# A minibinder on the strand edges of a putative restriction endonuclease domain

The surface covered by this binder included an exposed strand near the target's N-terminus, a loop bearing aromatic side chains, and a stretch near the C-terminus, with a patch of valines and leucines between the two ends. The target was a bacterial protein annotated as containing a putative restriction endonuclease domain, and the binder was a 67-residue miniprotein.

Target sequence: MGERAIVSAQDPIRLGPHSEPQPDVALLRPRPDFYASAHPGPEDVLLIVEVAETSADYDRTVKIPLYARHGIPEAWLVDLAEERVEIYRQPGPEGYREIHIARRGDMVSPALVPGLAVAIEEILG

Starting binder: RAAGLVVRSARGRFVFRARPSDPDKDRTLYLRLRFRDGSLRVPELTLHPDGTLRLERVYFYPPRFRQ

Modelled complex:
Amino acid sequence: MGERAIVSAQDPIRLGPHSEPQPDVALLRPRPDFYASAHPGPEDVLLIVEVAETSADYDRTVKIPLYARHGIPEAWLVDLAEERVEIYRQPGPEGYREIHIARRGDMVSPALVPGLAVAIEEILG
Amino acid sequence: RAAGLVVRSARGRFVFRARPSDPDKDRTLYLRLRFRDGSLRVPELTLHPDGTLRLERVYFYPPRFRQ
């Protein structure tokens, strides 16, 4: 199951009744109504991407742990200031258990969408 | 040269490409776009491993509440 995905940008993900972040980019499981009737929940998310120019410390210390606690399977933090992408996998209550760094020249696939690749050079600009 | 589906970010862009693990195998991406009036438009795109992108159709959902 990696051949179809919905790409969403800056639209809410409902993690719970009091938590609806708007990630910069999200990949979602296909759904016939494309989430027109209700925001996607954690079980609907294949990947969340956060892009940070000056907010990387906040994203790393607040957003990434939040996603891990809610079971988001994969999160990417694009740290534009450091020119790298931090790839977080294997969520748990204390955070993600796998962290990988990708840089210009790398092509990376989300773990749950292996048929799709993203060029890090293009993300960093 | 920019093959694939492009989504803009702060200063860069995400370019989604199909991996060439099966060179004849297309990938389907849906680009979920929410407009200011609350409507949702969803282009359905076929992404080929050679980088070509084909628009198949666009789904439309009107705003959820009446003005």

Nothing was measured in a lab: the structures and the effect of every change were computed. Each variant made one change to the running best, initially the starting binder, and was compared with it.

## The rim and the nonpolar patch

The first variant changed the binder's lysine 25 to aspartate, at a loop position that had formed a salt bridge with the target's Glu3. Predicted binding stayed about the same, and the change was not kept. Asp25 found no lasting partner, which suggested that the salt bridge had contributed little, as is common for charge pairs exposed to water.

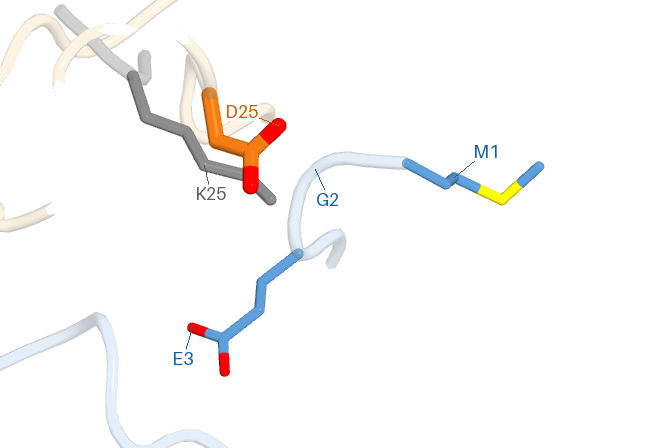
Lysine 25 to aspartate near the target's Met1, Gly2 and Glu3, with the old side chain in gray, the new one in orange and target residues in blue. Each close-up shows one of several predicted models, with close polar atoms joined by dashes; the text goes by what most predictions agree on, which may be fewer bonds.

In the binder's second strand, phenylalanine 16 to isoleucine replaced a ring that lay against the target's Leu27 and Val118. This made no real difference to predicted binding, and Phe16 stayed. Ile16 had no consistent contact with the target, so a smaller nonpolar residue seemed tolerable even without the ring's packing.

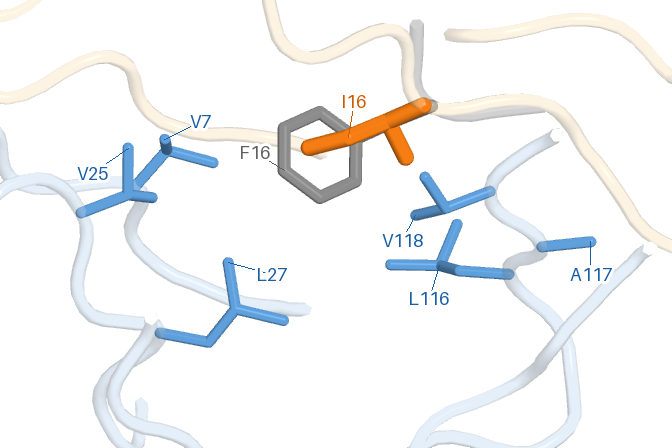
Phenylalanine 16 to isoleucine, with the target's Val7, Val25, Leu27, Leu116 and Val118.

Arginine 64 to glutamate reversed a charge near the binder's C-terminus, where the arginine had hydrogen-bonded to the backbone of the target's Ser37. The variant was predicted to bind about as well and was set aside. Glu64 did not engage the target, so that peripheral bond was probably dispensable.

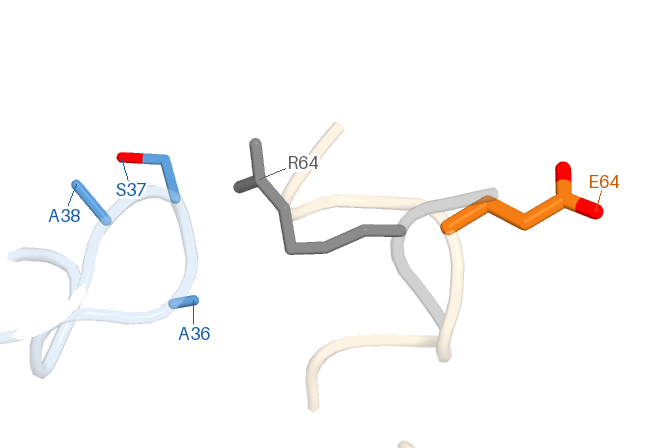
Arginine 64 to glutamate beside the target's Ala36, Ser37 and Ala38.

Phenylalanine 16 to tyrosine added a hydroxyl to the binder ring that met the target's Leu27 and Val118. The result was a predicted loss. Tyr16 only grazed the target's Val7 and Val25, and the binder's Phe14 lost contact with the target's Ile123. A hydroxyl is costly to bury without a partner, which may have pushed the ring out of its nonpolar site.

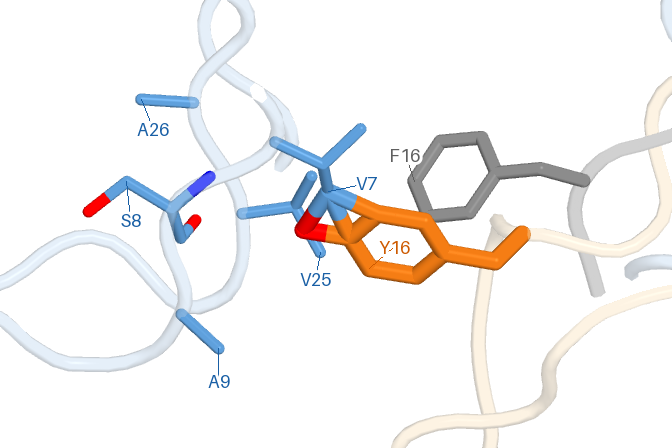
Phenylalanine 16 to tyrosine near the target's Val7, Ala9 and Val25, with the old binder laid onto the new pose.

In the same binder strand, arginine 13 had only brushed the target's Glu122 and Ile123. Changing arginine 13 to isoleucine left predicted binding essentially unchanged, and the arginine remained. Ile13 stayed clear of the target, so its nonpolar surface apparently had nothing to cover.

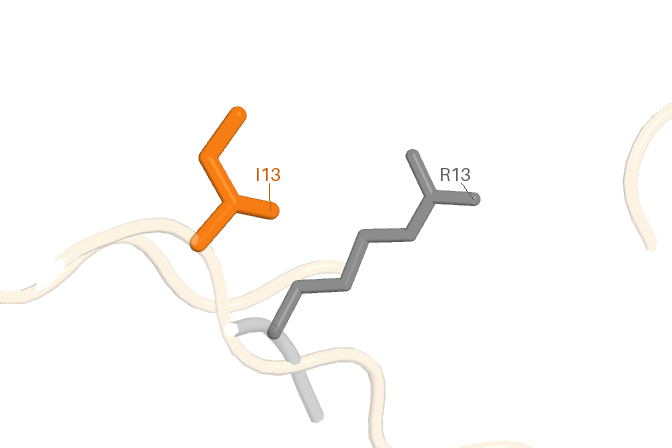
Arginine 13 to isoleucine, with the old binder laid onto the new pose and no target residue close enough to be drawn.

Arginine 11 to lysine kept the charge of a binder loop residue that rested on the target's Leu80. Neither a gain nor a loss was predicted, and the change was not adopted. Lys11 lay against the target's Val51 and hydrogen-bonded to its backbone, seemingly an even trade.

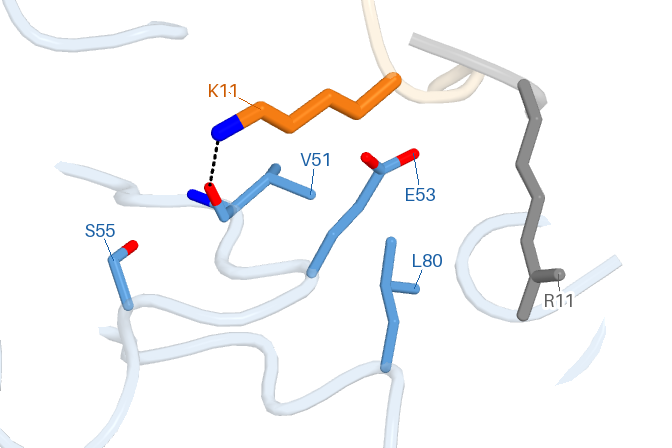
Arginine 11 to lysine near the target's Val51, Glu53 and Leu80, with the old binder laid onto the new pose.

## Along the target's N-terminal strand

The binder's third strand paired with the target's N-terminal strand, and its leucine 29 touched the target's Ala5 and Leu116. Changing leucine 29 to tryptophan was predicted to weaken binding. Trp29 kept the target's Leu116 but exchanged Ala5 for Val7. The contacts did not show why this was worse, though the large ring may have fitted awkwardly between the paired strands.

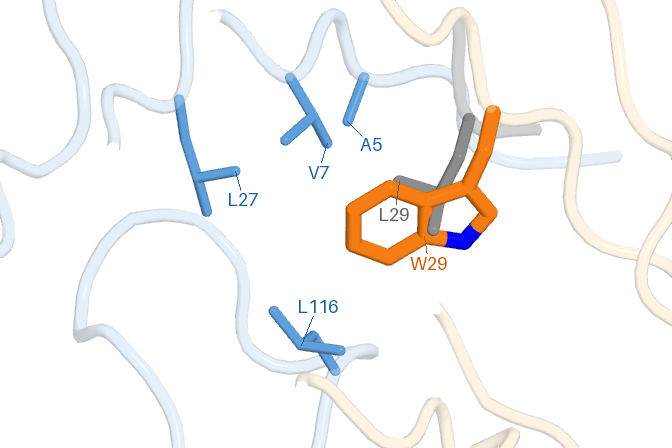
Leucine 29 to tryptophan among the target's Ala5, Val7, Leu27 and Leu116.

Arginine 27 to isoleucine altered the start of that binder strand, where the arginine lay against the target's Glu3 and Gly115 and hydrogen-bonded to the Gly115 backbone. This brought a large predicted gain, and the variant became the running best. Ile27 packed against the target's Leu116. The binder's Leu29 also reached the target's Val7, and the binder's Glu44 formed a salt bridge with the target's Arg4. Isoleucine is nonpolar and favors strands, so it probably both steadied the pairing and extended the nonpolar cluster.

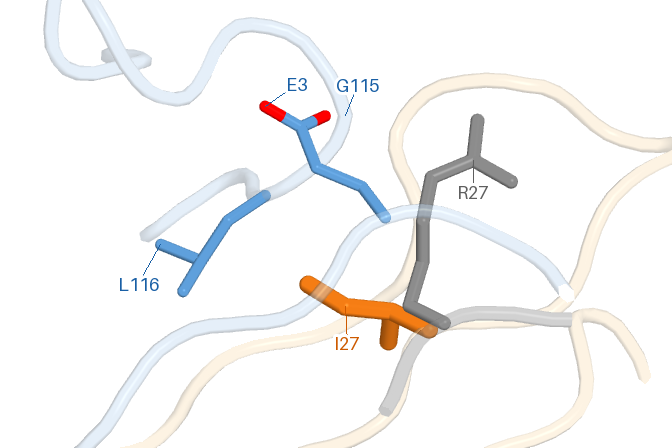
Arginine 27 to isoleucine beside the target's Glu3, Gly115 and Leu116.

With Ile27 in place, the next change was threonine 28 to histidine. The binder's threonine had made backbone hydrogen bonds with the target's Glu3 and Ala5 and leaned on Arg4. The variant was predicted to bind worse. His28 kept those contacts and added a hydrogen bond to the target's Arg4, but the binder's Ala18 and Arg19 lost contacts with the target's C-terminal stretch. Threonine's stronger preference for strands may have mattered more than the extra bond.

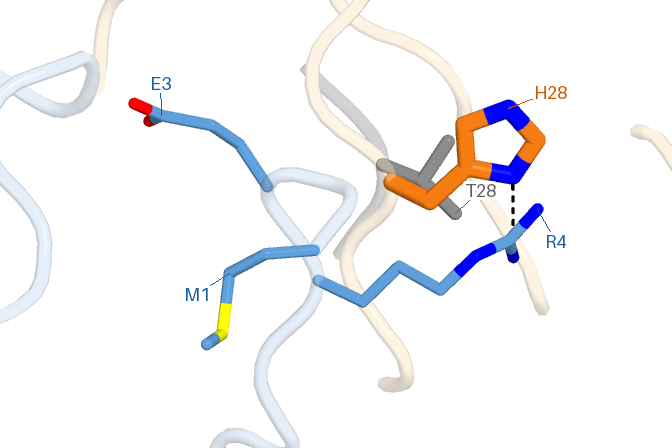
Threonine 28 to histidine near the target's Met1, Glu3 and Arg4.

Alanine 18 to leucine enlarged a binder loop residue that sat against the target's Leu116. A large predicted loss followed. Leu18 made only glancing contact with the target's Val7, Ala117 and Val118, and the contacts that the binder's Leu29 and Glu44 had gained alongside Ile27 disappeared. There was probably too little room for leucine without shifting the binder.

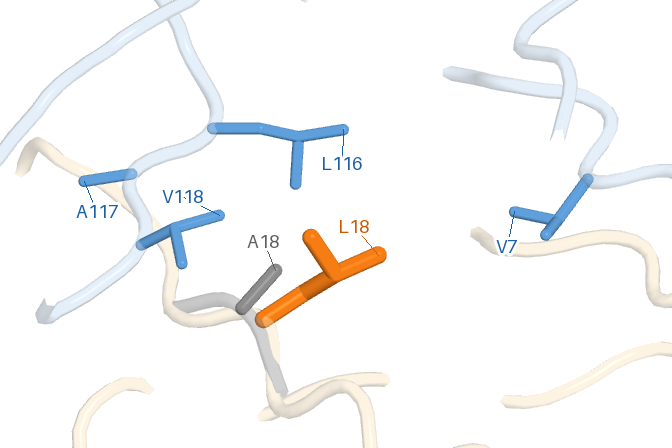
Alanine 18 to leucine among the target's Val7, Leu116, Ala117 and Val118.

## Around the target's Phe34

The binder's tyrosine 30 hydrogen-bonded to the target's Arg4, packed against Arg4, Ile6 and Phe34, and paired through its backbone with Ala5 and Val7. Changing tyrosine 30 to arginine was predicted to weaken binding greatly. Arg30 touched the same side chains but put a positive charge beside the target's Arg4. Backbone pairing with the target's Ala5 was lost, as was the salt bridge from the binder's Glu44. Repulsion and the missing aromatic ring were both likely causes.

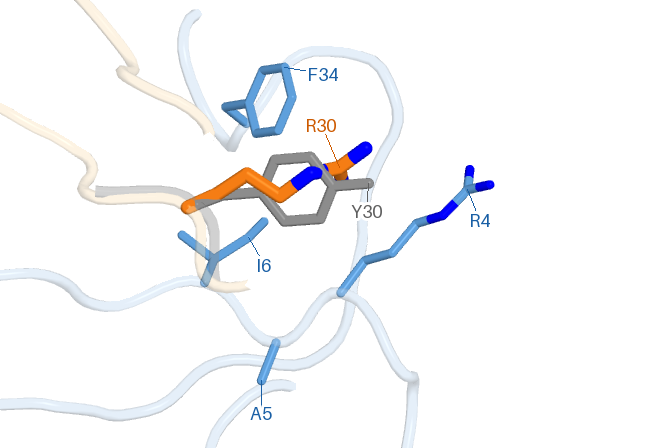
Tyrosine 30 to arginine, with the target's Arg4, Ala5, Ile6 and Phe34.

Valine 42 to tyrosine put a ring in the binder's fifth strand, where the valine had touched the target's Phe34. This variant was predicted to bind far worse. Tyr42 still met that phenylalanine, but the binder's Thr28 lost its backbone bond to the target's Ala5, and the binder's Phe14 left the target's Val25. Such distant effects suggested that the extra bulk had shifted the whole binder.

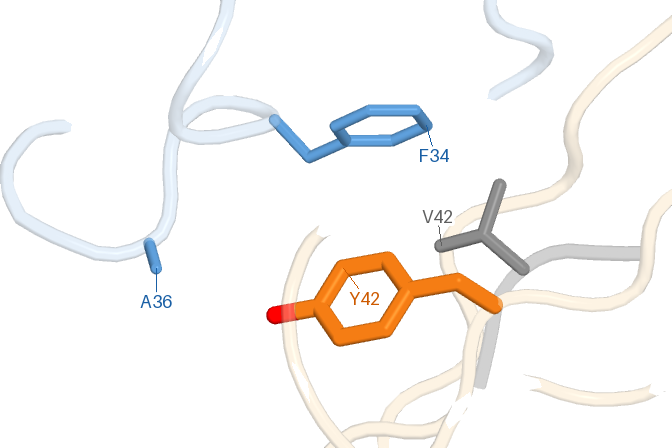
Valine 42 to tyrosine beside the target's Phe34 and Ala36.

## The C-terminal stretch and the binder's first hairpin

In the running best, the binder's arginine 19 lay against the target's Met107 and Ala117 and made a backbone hydrogen bond with Ala117. Arginine 19 to asparagine gave a predicted gain and was carried forward alongside Ile27. Asn19 hydrogen-bonded to the target's Ser109 and the backbone of Pro114, paired with the Gly115 backbone, and packed against Gly115 and Ala117. The binder's Ser21 lost its bonds to that loop, while its Ser9 gained one to the target's Asp24. A short amide plausibly suited the loop's nearby polar groups better than a long, flexible arginine.

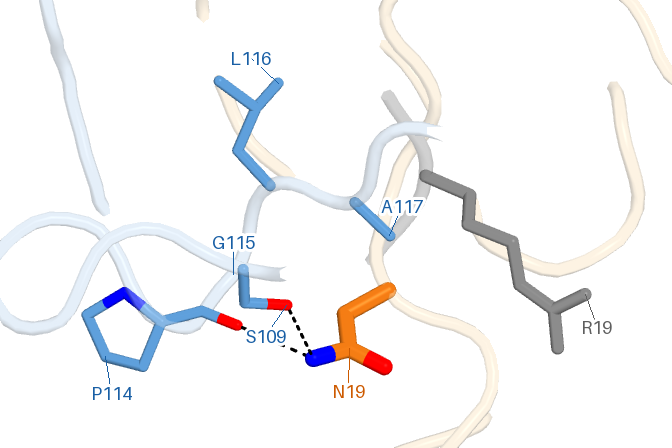
Arginine 19 to asparagine near the target's Ser109, Pro114, Gly115 and Ala117, with the old binder laid onto the new pose.

Glycine 12 to leucine added a side chain at the start of the binder's second strand, which had only skimmed the target's Asp24 and Val51. The variant was predicted to bind worse. Leu12 packed against the target's Val51 and Ile123, but the binder's Ser9 let go of the target's Gln10 and Asp24. The hairpin turn may have needed a backbone shape that glycine adopts easily and leucine does not.

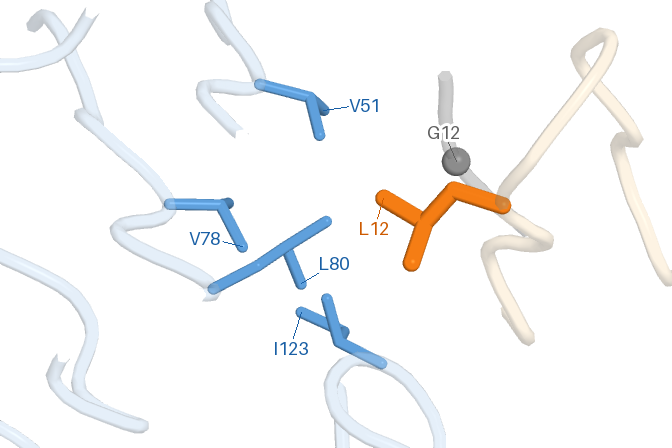
Glycine 12 to leucine among the target's Val51, Val78, Leu80 and Ile123.

Serine 9 to threonine added a methyl group in the binder's first strand, where the serine touched the target's Gln10 and hydrogen-bonded to Asp24. Predicted binding held level, and Ser9 was retained. Thr9 kept only the Gln10 contact, implying that the bond to the target's Asp24 mattered little by itself.

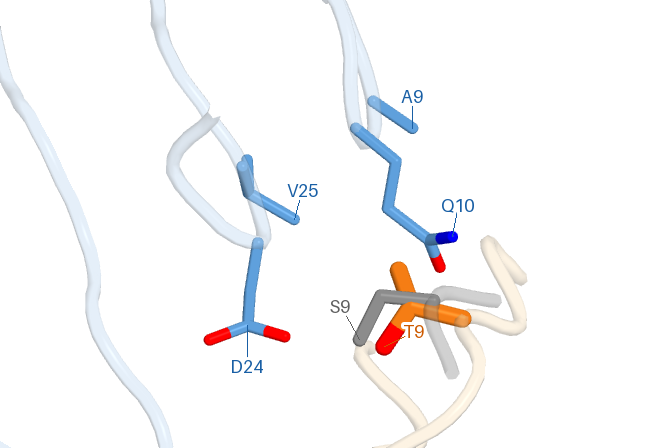
Serine 9 to threonine near the target's Ala9, Gln10, Asp24 and Val25.

## Around the target's Leu116 and Arg4

Isoleucine 27 to arginine restored the binder's original residue, now with Asn19 present. The isoleucine had been touching the target's Glu3, Gly115 and Leu116. The reversal caused a large predicted loss. Arg27 regained its bond to the target's Gly115 backbone and still touched Leu116, but the binder's Leu29 left the target's Val7 and the binder's Glu44 lost its salt bridge. Both contacts had arrived with Ile27, supporting the idea that isoleucine helped to seat this whole side of the binder.

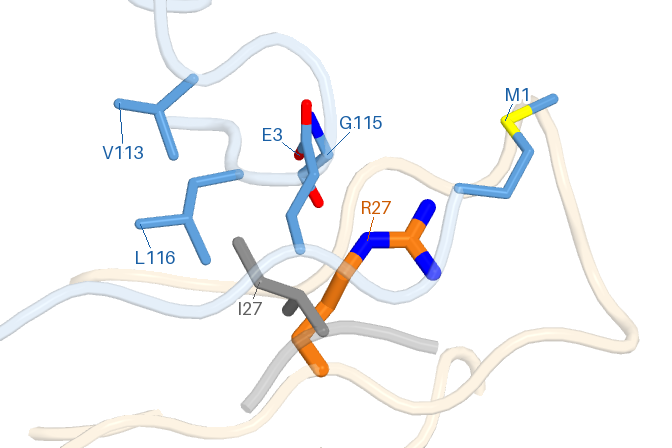
Isoleucine 27 to arginine near the target's Glu3, Val113, Gly115 and Leu116.

The binder's phenylalanine 16 by now rested on the target's Leu116 and Val118. Changing phenylalanine 16 to histidine was predicted to weaken binding sharply. His16 touched the target's Val7 and Leu116, while the binder's Leu29 lost Leu116. Since isoleucine had been tolerated earlier and tyrosine had not, polar atoms in this nonpolar patch were the likely problem.

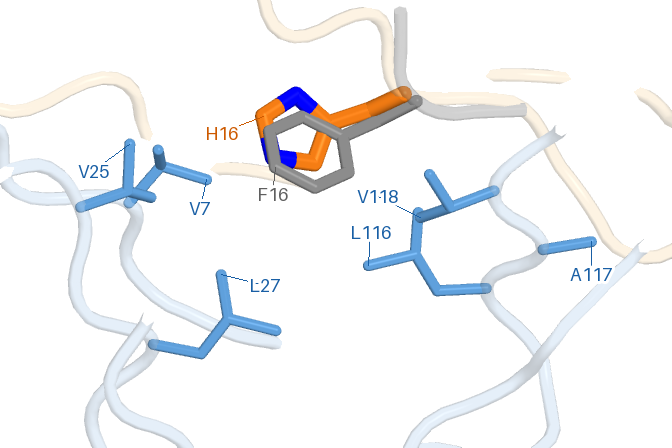
Phenylalanine 16 to histidine among the target's Val7, Val25, Leu27, Leu116 and Val118.

Proline 20 to aspartate changed a binder loop residue at the fringe of the target's Met107 and Ala117. Predicted binding scarcely moved, and the proline stayed. Asp20 made no lasting contact, and the binder's Asn19 stopped packing against the target's Ala117. The position probably lay too far out to matter much.

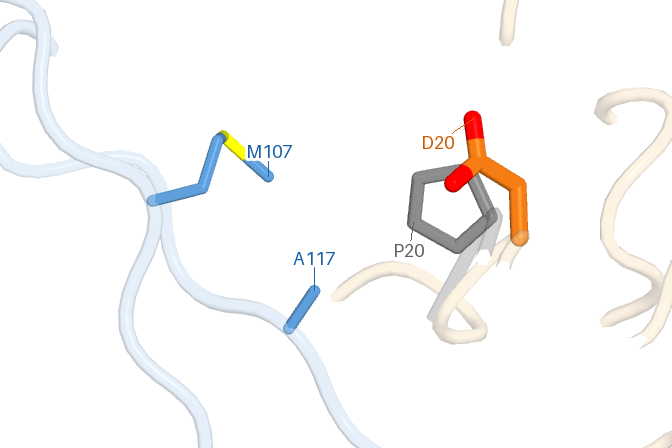
Proline 20 to aspartate near the target's Met107 and Ala117.

Tyrosine 30 to lysine replaced the binder ring that spanned the target's Arg4, Ile6 and Phe34 and hydrogen-bonded to Arg4. The variant was predicted to bind much worse. Lys30 preserved the backbone pairing and still touched the target's Ile6 and Phe34, but the bond to Arg4 gave way to neighboring positive charges. As with arginine, repulsion could not be separated from the loss of the ring.

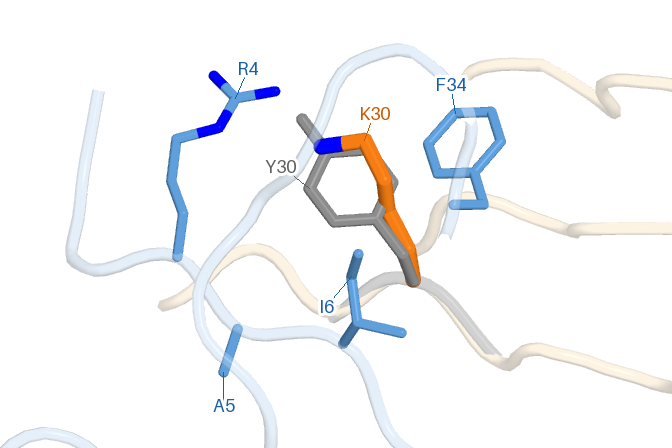
Tyrosine 30 to lysine, with the target's Arg4, Ala5, Ile6 and Phe34.

## What the target wants from a binder

The best design overall carried arginine 27 to isoleucine and arginine 19 to asparagine. It was predicted to bind far better than the starting binder, and its interface was modelled with confidence.

Final binder: RAAGLVVRSARGRFVFRANPSDPDKDITLYLRLRFRDGSLRVPELTLHPDGTLRLERVYFYPPRFRQ

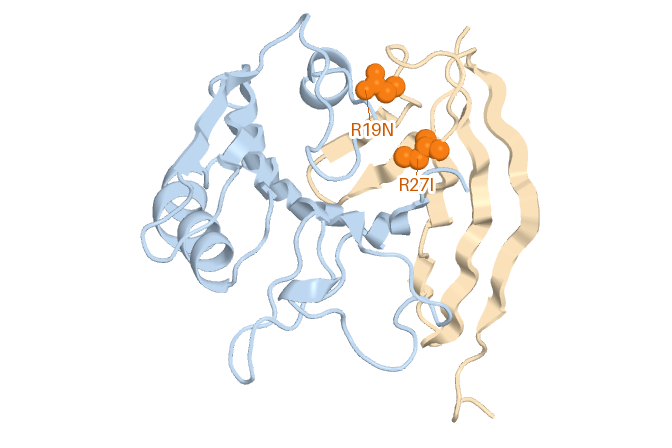
The final complex, with the target in pale blue, the binder in pale orange and the side chains that differ from the start as orange spheres.

The predictions favored a binder that paired its backbone with both ends of the target: through binder residues 28, 30 and 32 along the N-terminal strand, and through 17 and 19 along the C-terminal stretch. Between them, they favored nonpolar side chains around the target's Leu116, namely isoleucine at binder position 27, leucine at 29 and phenylalanine at 16, where isoleucine was also tolerated in the starting design.

Tyrosine was preferred at binder position 30, beside the target's Arg4, Ile6 and Phe34, with threonine at 28 and a short, polar asparagine at 19. The binder's Phe14, Arg32 and Tyr61 also made extensive contacts, but their importance was never tested. The changes tried at binder positions 9, 11, 13, 20, 25 and 64 made little predicted difference.

The predictions argued against polar rings at binder position 16, arginine at 27, a positive residue at 30, and added bulk at 12, 18, 29 or 42. They favored side chains that fitted the existing strand pairing, because a new local contact often came at the expense of others across the interface.